Side-chain replacements in a minibinder against a Paenibacillus DUF3850 protein

The site on the DUF3850 domain-containing protein from Paenibacillus poses a mixed chemical problem. A strand edge with backbone groups available for hydrogen bonding lies among aromatic, aliphatic and charged side chains, so a partner must cover nonpolar surface without leaving polar groups buried and unpaired. Here that partner is an 81-residue minibinder. All structures and binding changes described are computational predictions, not observations.

Target sequence: MNNQVKHELKILPEYFQAVWNGTKTFEVRKNDRNYAVGDTLVLKEWKPEDGYTGSGLVRRVSYMLDDSEYVKEGFVILGLVDSVPNIKPGDKVWIIDSADSSFFGKEGIVESISNTDILRARLKGVVGDWPLTSLEVVE

Starting binder sequence: MKILAQYGRFVAYEDDGFIYDSFPFEEDGERKVRILQRRPGSNNYIFRDRNLRRQSPSSYVVRTKGKKFELVNDKLSVSEV

Backbone model:
Amino acid sequence: MNNQVKHELKILPEYFQAVWNGTKTFEVRKNDRNYAVGDTLVLKEWKPEDGYTGSGLVRRVSYMLDDSEYVKEGFVILGLVDSVPNIKPGDKVWIIDSADSSFFGKEGIVESISNTDILRARLKGVVGDWPLTSLEVVE
Amino acid sequence: MKILAQYGRFVAYEDDGFIYDSFPFEEDGERKVRILQRRPGSNNYIFRDRNLRRQSPSSYVVRTKGKKFELVNDKLSVSEV
């Protein structure tokens, strides 16, 4: 299982906006990072003149196309889906994003979901309340 | 702006049809706030990171997109500017 693999990628503002609004559901990249279905992509908005803007998106690779008949050799087309599945009490999850890197990859069983207008999970045996965007269900 | 929830370091709020979840973090020795923006009913977020400026040994602030984020004694608050 490679759900802990996270690729940080630069993305120009036009394409960042298209991924955010849903019109662009794929990425074309050099196949130099050993991409796999299930990997996480962190698309960081980046401008040539200013560098990183501080904004980013998280997606999960749902499909890969690297057949050299249809894709330039050395490149891959990565299909993108939303990175956070439905999460319910009893699910086993991994922490995939945290301000404190010591939590990255930590597993927990979802104890409860906040019902106060934000989507957060409390995990058995793990300190903190975790935004659902920071979690991934372990199969 | 409507505050939806607050737990010490974390503040969730609703503004302009989006739901936001915000929390402080530290990267490369700099104190920052991460702001997650999502549409209601969506698991997709944009994250936005902004540097907090120190006002005192225990107090940090940033203003961004019409909001003021204050971190005082490790408690985060959000208000409109």

Each variant is made from, and compared with, the baseline, meaning the best design so far. All replacements are in the binder.

N44A+R50V is predicted to be strongly deleterious. Binder loop residue Asn44 hydrogen bonds to target Arg59 and Asp82, while Arg50, on the binder's fifth strand, only grazes target Thr53 to Ser55. The variant cannot be placed reliably. Alanine's inability to form those bonds is a plausible cause, although the replacements are not tested separately.

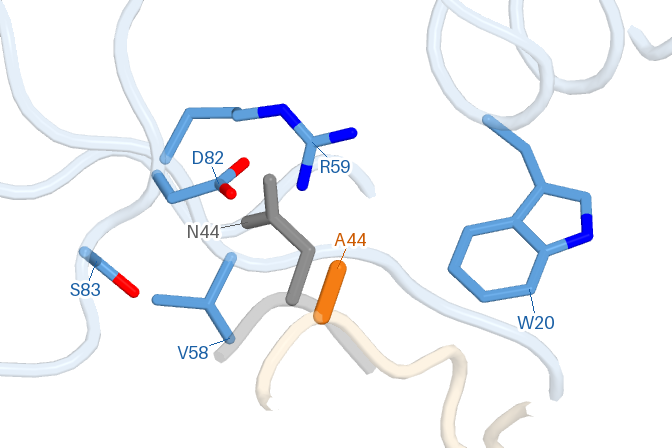
N44A near target Arg59 and Asp82, with the old side chain gray, the new one orange and target residues blue. In every panel, a dashed line is a polar contact in that particular model; some don't hold up in repeat predictions, and the text doesn't count them.

Y45T+F47K ranks far worse. Binder Phe47, on the fifth strand, pairs its backbone with target Gly56 and rests against target Val42, Leu57 and Val58, whereas loop residue Tyr45 makes only marginal contact. No dependable binding mode emerges, perhaps because a charged lysine suits that nonpolar patch poorly.

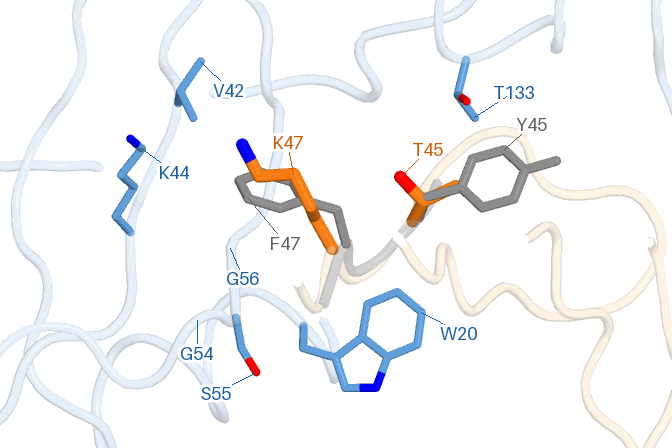
Y45T+F47K laid onto the baseline pose, near target Trp20, Val42 and Gly56.

E27R+I46A is computed to be favorable and becomes the baseline. Binder position 27, on the third strand, has no persistent contact before or after. On the fifth strand, Ile46 touches target Phe16 and Trp20, while alanine reaches only Trp20. The binder shifts, bringing its Phe18 and Gln37 against target Trp20 and its Arg38 against target Ile118. The smaller side chain may make room for this arrangement.

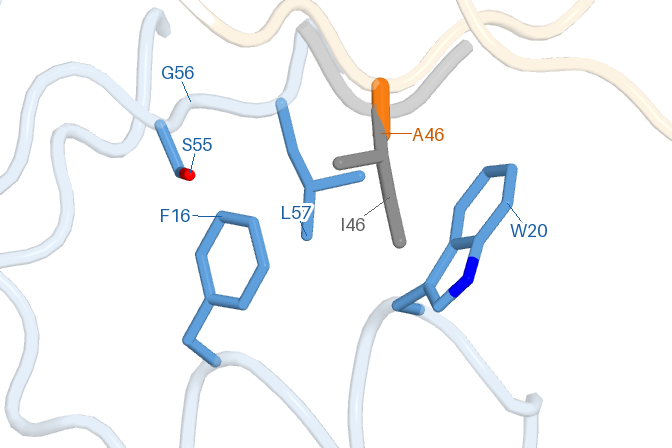
I46A beside target Phe16, Trp20 and Leu57.

For D21Y+A46S, the predicted effect is strongly negative. Asp21, on the binder's third strand, forms a salt bridge with target Arg120, and binder Ala46 lies against target Trp20. The variant has no reliable placement. Removing the charge or setting a hydroxyl against the aromatic ring could each be responsible.

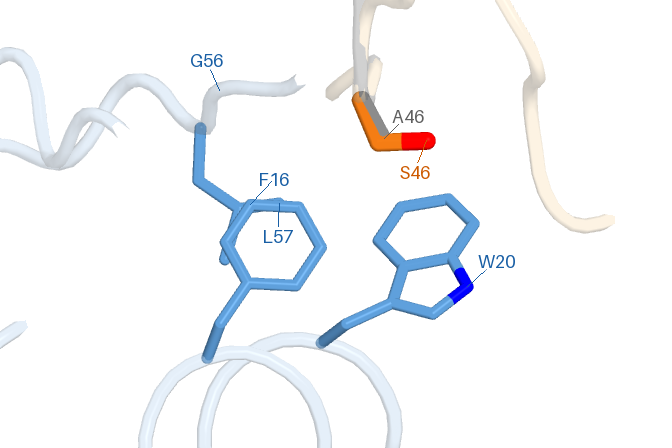
A46S laid onto the baseline pose, beside target Phe16 and Trp20.

N44D+Y45F is superior by the score and is carried forward. In this binder loop, Asp44 turns a hydrogen bond with target Arg59 into a salt bridge, although it also brings a like charge close to target Asp82. Tyr45 contacts target Thr133, whereas Phe45 only brushes target Trp20 and Leu57. The new ion pair may outweigh the repulsion, but the gain cannot be assigned to either replacement alone.

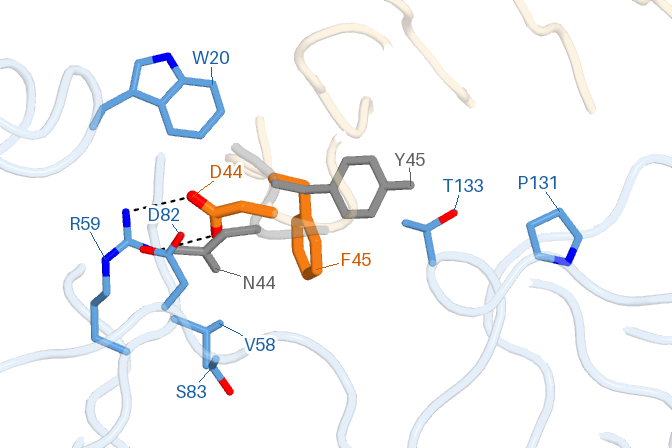
N44D+Y45F with target Trp20, Arg59, Asp82 and Thr133.

F23W+D49S is computed to be highly unfavorable. Binder Phe23, on the third strand, has no lasting contact, while tryptophan reaches target Ile96 and hydrogen bonds to target Glu136. On the fifth strand, Ser49 keeps the backbone bond to target Gly54 but packs less closely. The binder moves, gaining a hydrogen bond from its Gln37 to target Trp20 while its Phe47 and Arg48 lose packing on target Ser55 and Phe16, respectively. The added contacts may come at the fifth strand's expense.

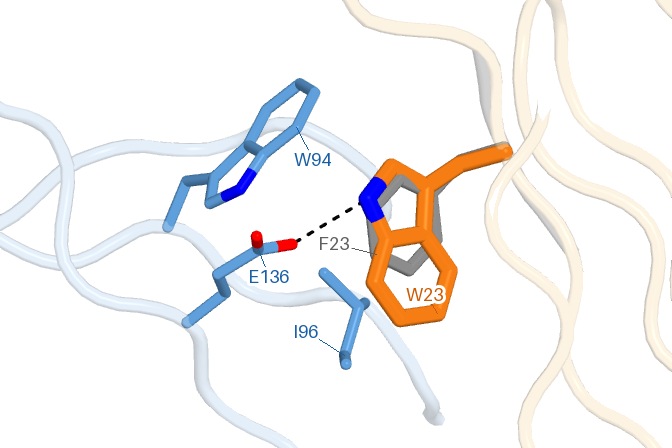
F23W near target Trp94, Ile96 and Glu136, with the old binder laid onto the new pose.

F45Y+A46E is far inferior by the score. Binder Phe45 and Ala46 both lie near target Trp20, and the variant yields no trustworthy complex. Since earlier baselines accommodate Tyr45, the likelier cause is glutamate, whose carboxylate would be costly to desolvate against the tryptophan.

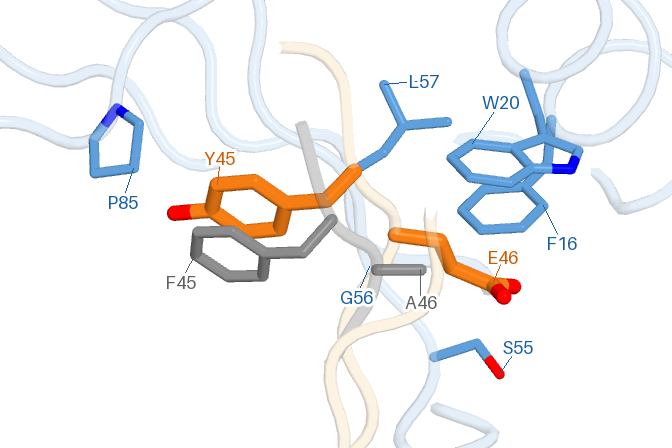
F45Y+A46E near target Phe16, Trp20 and Pro85.

Y7R+N43K is predicted to be beneficial and becomes the baseline. Position 7, on the binder's first strand, makes no sustained contact in either form, and loop position 43 touches target Val84 in both. The pose changes: binder Phe10, Ala12 and Phe23 now meet target Arg120, Ile118 and Pro131, respectively. The fifth strand loses packing on target Phe16 and Ser55, so that loss alone is unlikely to explain the F23W+D49S result. Added positive charge may suit the site's aspartates, but neither new residue forms a salt bridge.

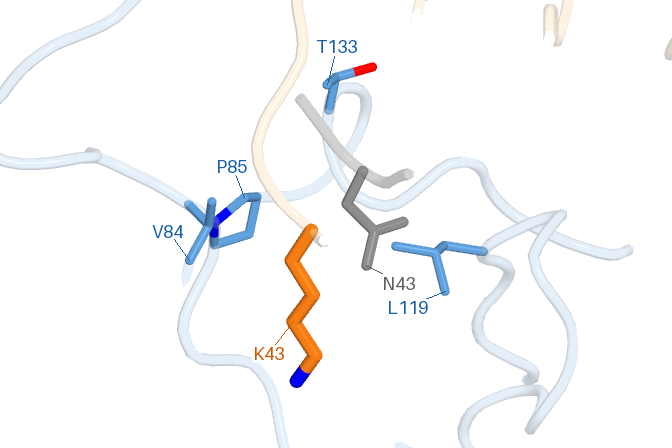
N43K beside target Val84 and Pro85.

R31K+A46I is predicted to be neutral and is not retained. Binder position 31, on the fourth strand, remains without a steady partner. Ile46 extends from target Trp20 to Phe16 and Leu57, but binder Gln37 leaves Trp20 and binder Phe25 leaves target Asp97. These changes appear to cancel.

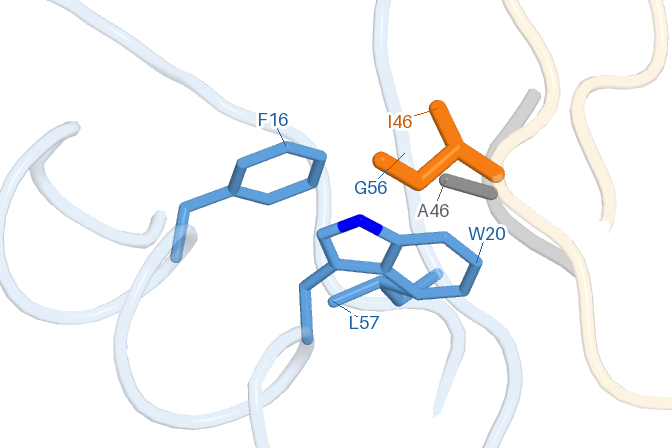
A46I among target Phe16, Trp20 and Leu57.

R38F+A46L ranks worse. Arg38, on the binder's fourth strand, hydrogen bonds to the backbone of target Asp117 and lies against target Leu119, whereas phenylalanine only skims target Trp20 and Ile118. Binder Leu46 reaches the same residues as isoleucine, which points to position 38 as the probable cost. Despite some new packing elsewhere, the backbone bond between binder Glu26 and target Ser98 disappears, and binder Arg39 approaches the like-charged target Arg59.

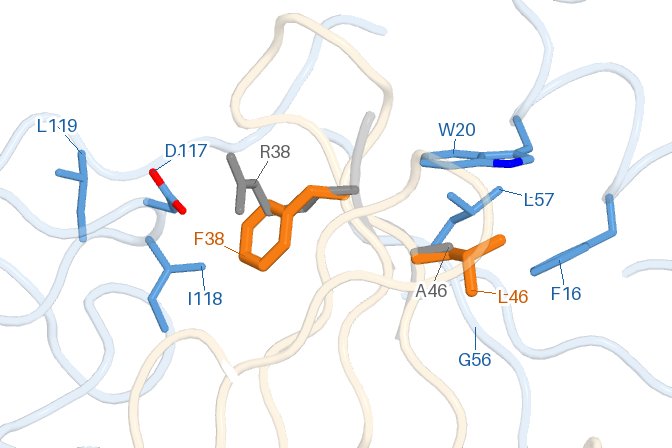
R38F+A46L with target Phe16, Trp20, Asp117 and Leu119.

R27N+Q37V ranks about the same, leaving the baseline in place. Binder Arg27 by now forms a salt bridge with target Asp97, which asparagine loses. On the fourth strand, valine gives up the hydrogen bond and most of the packing that Gln37 makes with target Trp20. Both interactions seem dispensable, possibly because water can substitute for them.

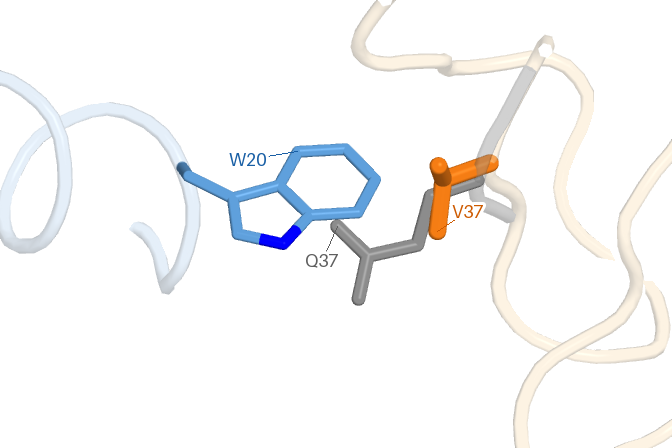
Q37V beside target Trp20.

The predicted effect of F18L+R39I is large and negative. Binder Phe18, on the third strand, lies against target Trp20, a contact that leucine does not maintain. In the binder loop, Ile39 touches target Trp20 and Leu57 but cannot donate arginine's hydrogen bond to the Trp20 backbone. Packing rearranges elsewhere, and binder Glu26 again loses its bond to target Ser98. A looser hold around the tryptophan is a reasonable explanation.

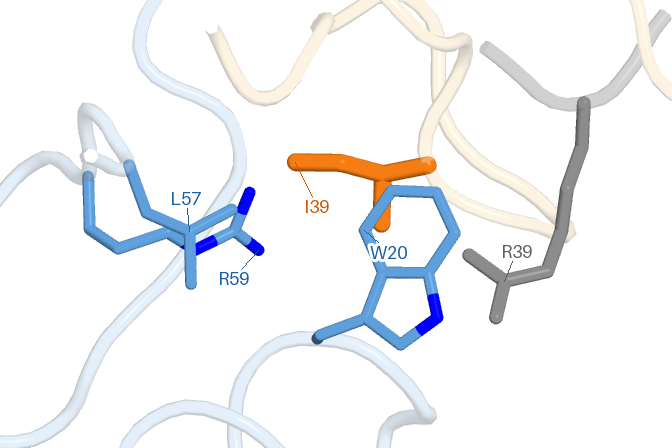
R39I near target Trp20, Leu57 and Arg59, with the old binder laid onto the new pose.

F47I+D49E is roughly equivalent by the score and is not kept. Both binder positions preserve their backbone bonds, to target Gly56 and Gly54, respectively. Ile47 loses the ring's contacts with target Val42, Leu57 and Val58, while binder Arg48 gains packing on target Phe16 and Ser55. Strand pairing may matter more here than the ring itself, and β-branched isoleucine suits a strand.

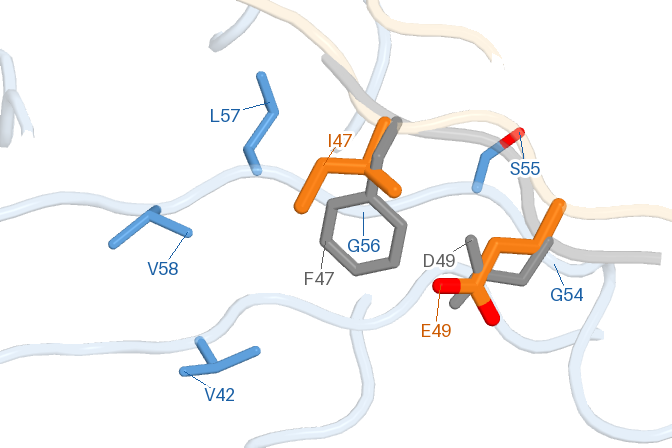
F47I+D49E along target Gly54 to Val58, with Val42 nearby.

R48K+K65S is computed to be neutral, so the baseline stands. Binder Arg48 hydrogen bonds to target Ser55 and the Thr53 backbone, whereas lysine makes only glancing contact. Binder loop position 65 has no stable contact either way. The arginine's bonds apparently contribute little net benefit.

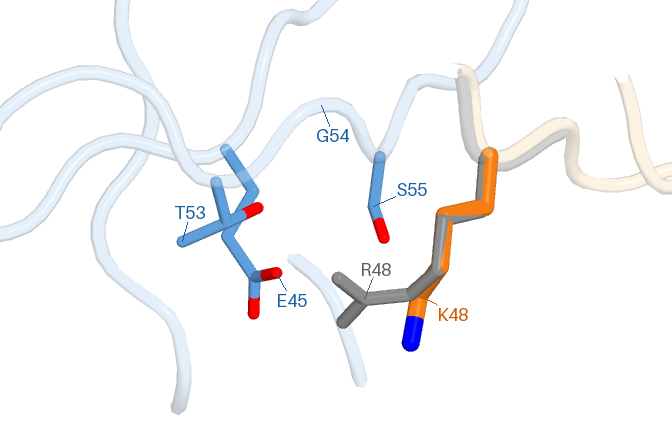
R48K near target Glu45, Thr53 and Ser55.

P24T+R27E is predicted to be deleterious. On the binder's third strand, threonine loosens the contact of Pro24 with target Ala99, and glutamate removes the salt bridge to target Asp97. Between them, Glu26 loses its backbone bond to target Ser98. Because the Asn27 variant tolerates losing the salt bridge, the cost more likely reflects altered backbone geometry or a negative charge near Asp97.

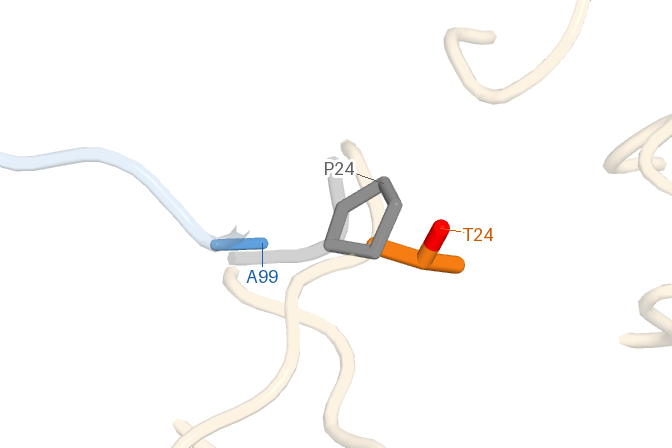
P24T beside target Ala99.

R34I+Q37V ranks much worse. Arg34, on the binder's fourth strand, lightly touches target Asp97 and Thr133, and binder Gln37 engages target Trp20. The variant cannot be positioned with confidence. Q37V also occurs in a neutral variant, so suspicion falls on R34I or the combination, although the sparse contacts of Arg34 do not explain so large an effect.

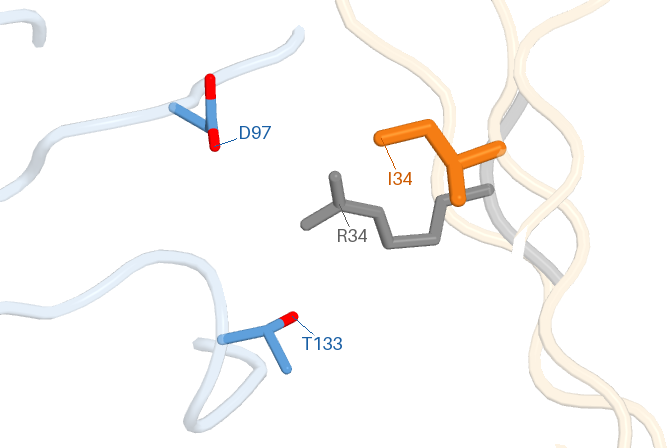
R34I laid onto the baseline pose, near target Asp97 and Thr133.

The best design overall is Y7R+E27R+N43K+N44D+Y45F+I46A. It ranks far better than the starting binder, and its interface is predicted with confidence.

Final binder sequence: MKILAQRGRFVAYEDDGFIYDSFPFERDGERKVRILQRRPGSKDFAFRDRNLRRQSPSSYVVRTKGKKFELVNDKLSVSEV

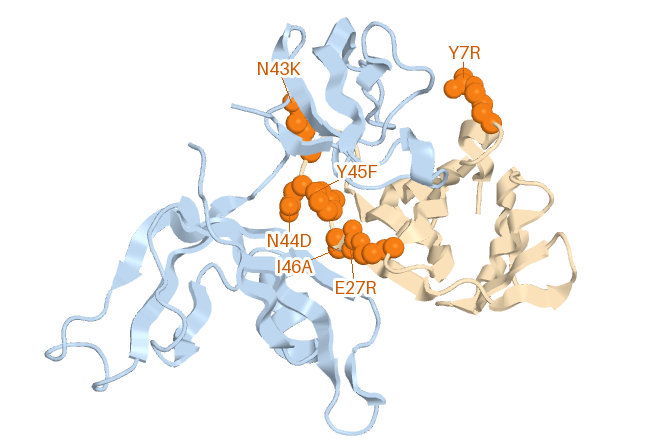
The final complex, with the target pale blue, the binder pale orange and side chains that differ from the start as orange spheres.

The predictions favor a binder that pairs its backbone with the target in two places: positions 47 and 49 with target Gly56 and Gly54, and position 26 with target Ser98. Every variant modelled as losing the latter bond ranks worse. Position 47 suits a nonpolar residue, either phenylalanine or isoleucine. Around target Trp20, the favored binder has an aromatic ring at 18, arginine at 39, and alanine or isoleucine at 46. It also places aspartates at 21 and 44 opposite target Arg120 and Arg59, and arginine at 38 against the backbone of target Asp117. Side chains at binder positions 37 and 48 appear more forgiving.

The predictions disfavor polar or charged residues at binder position 46, lysine at 47, tryptophan at 23, an acid at 27, and the loss of Pro24 or Arg34. Because replacements are made in pairs, each of these single-position preferences remains an inference.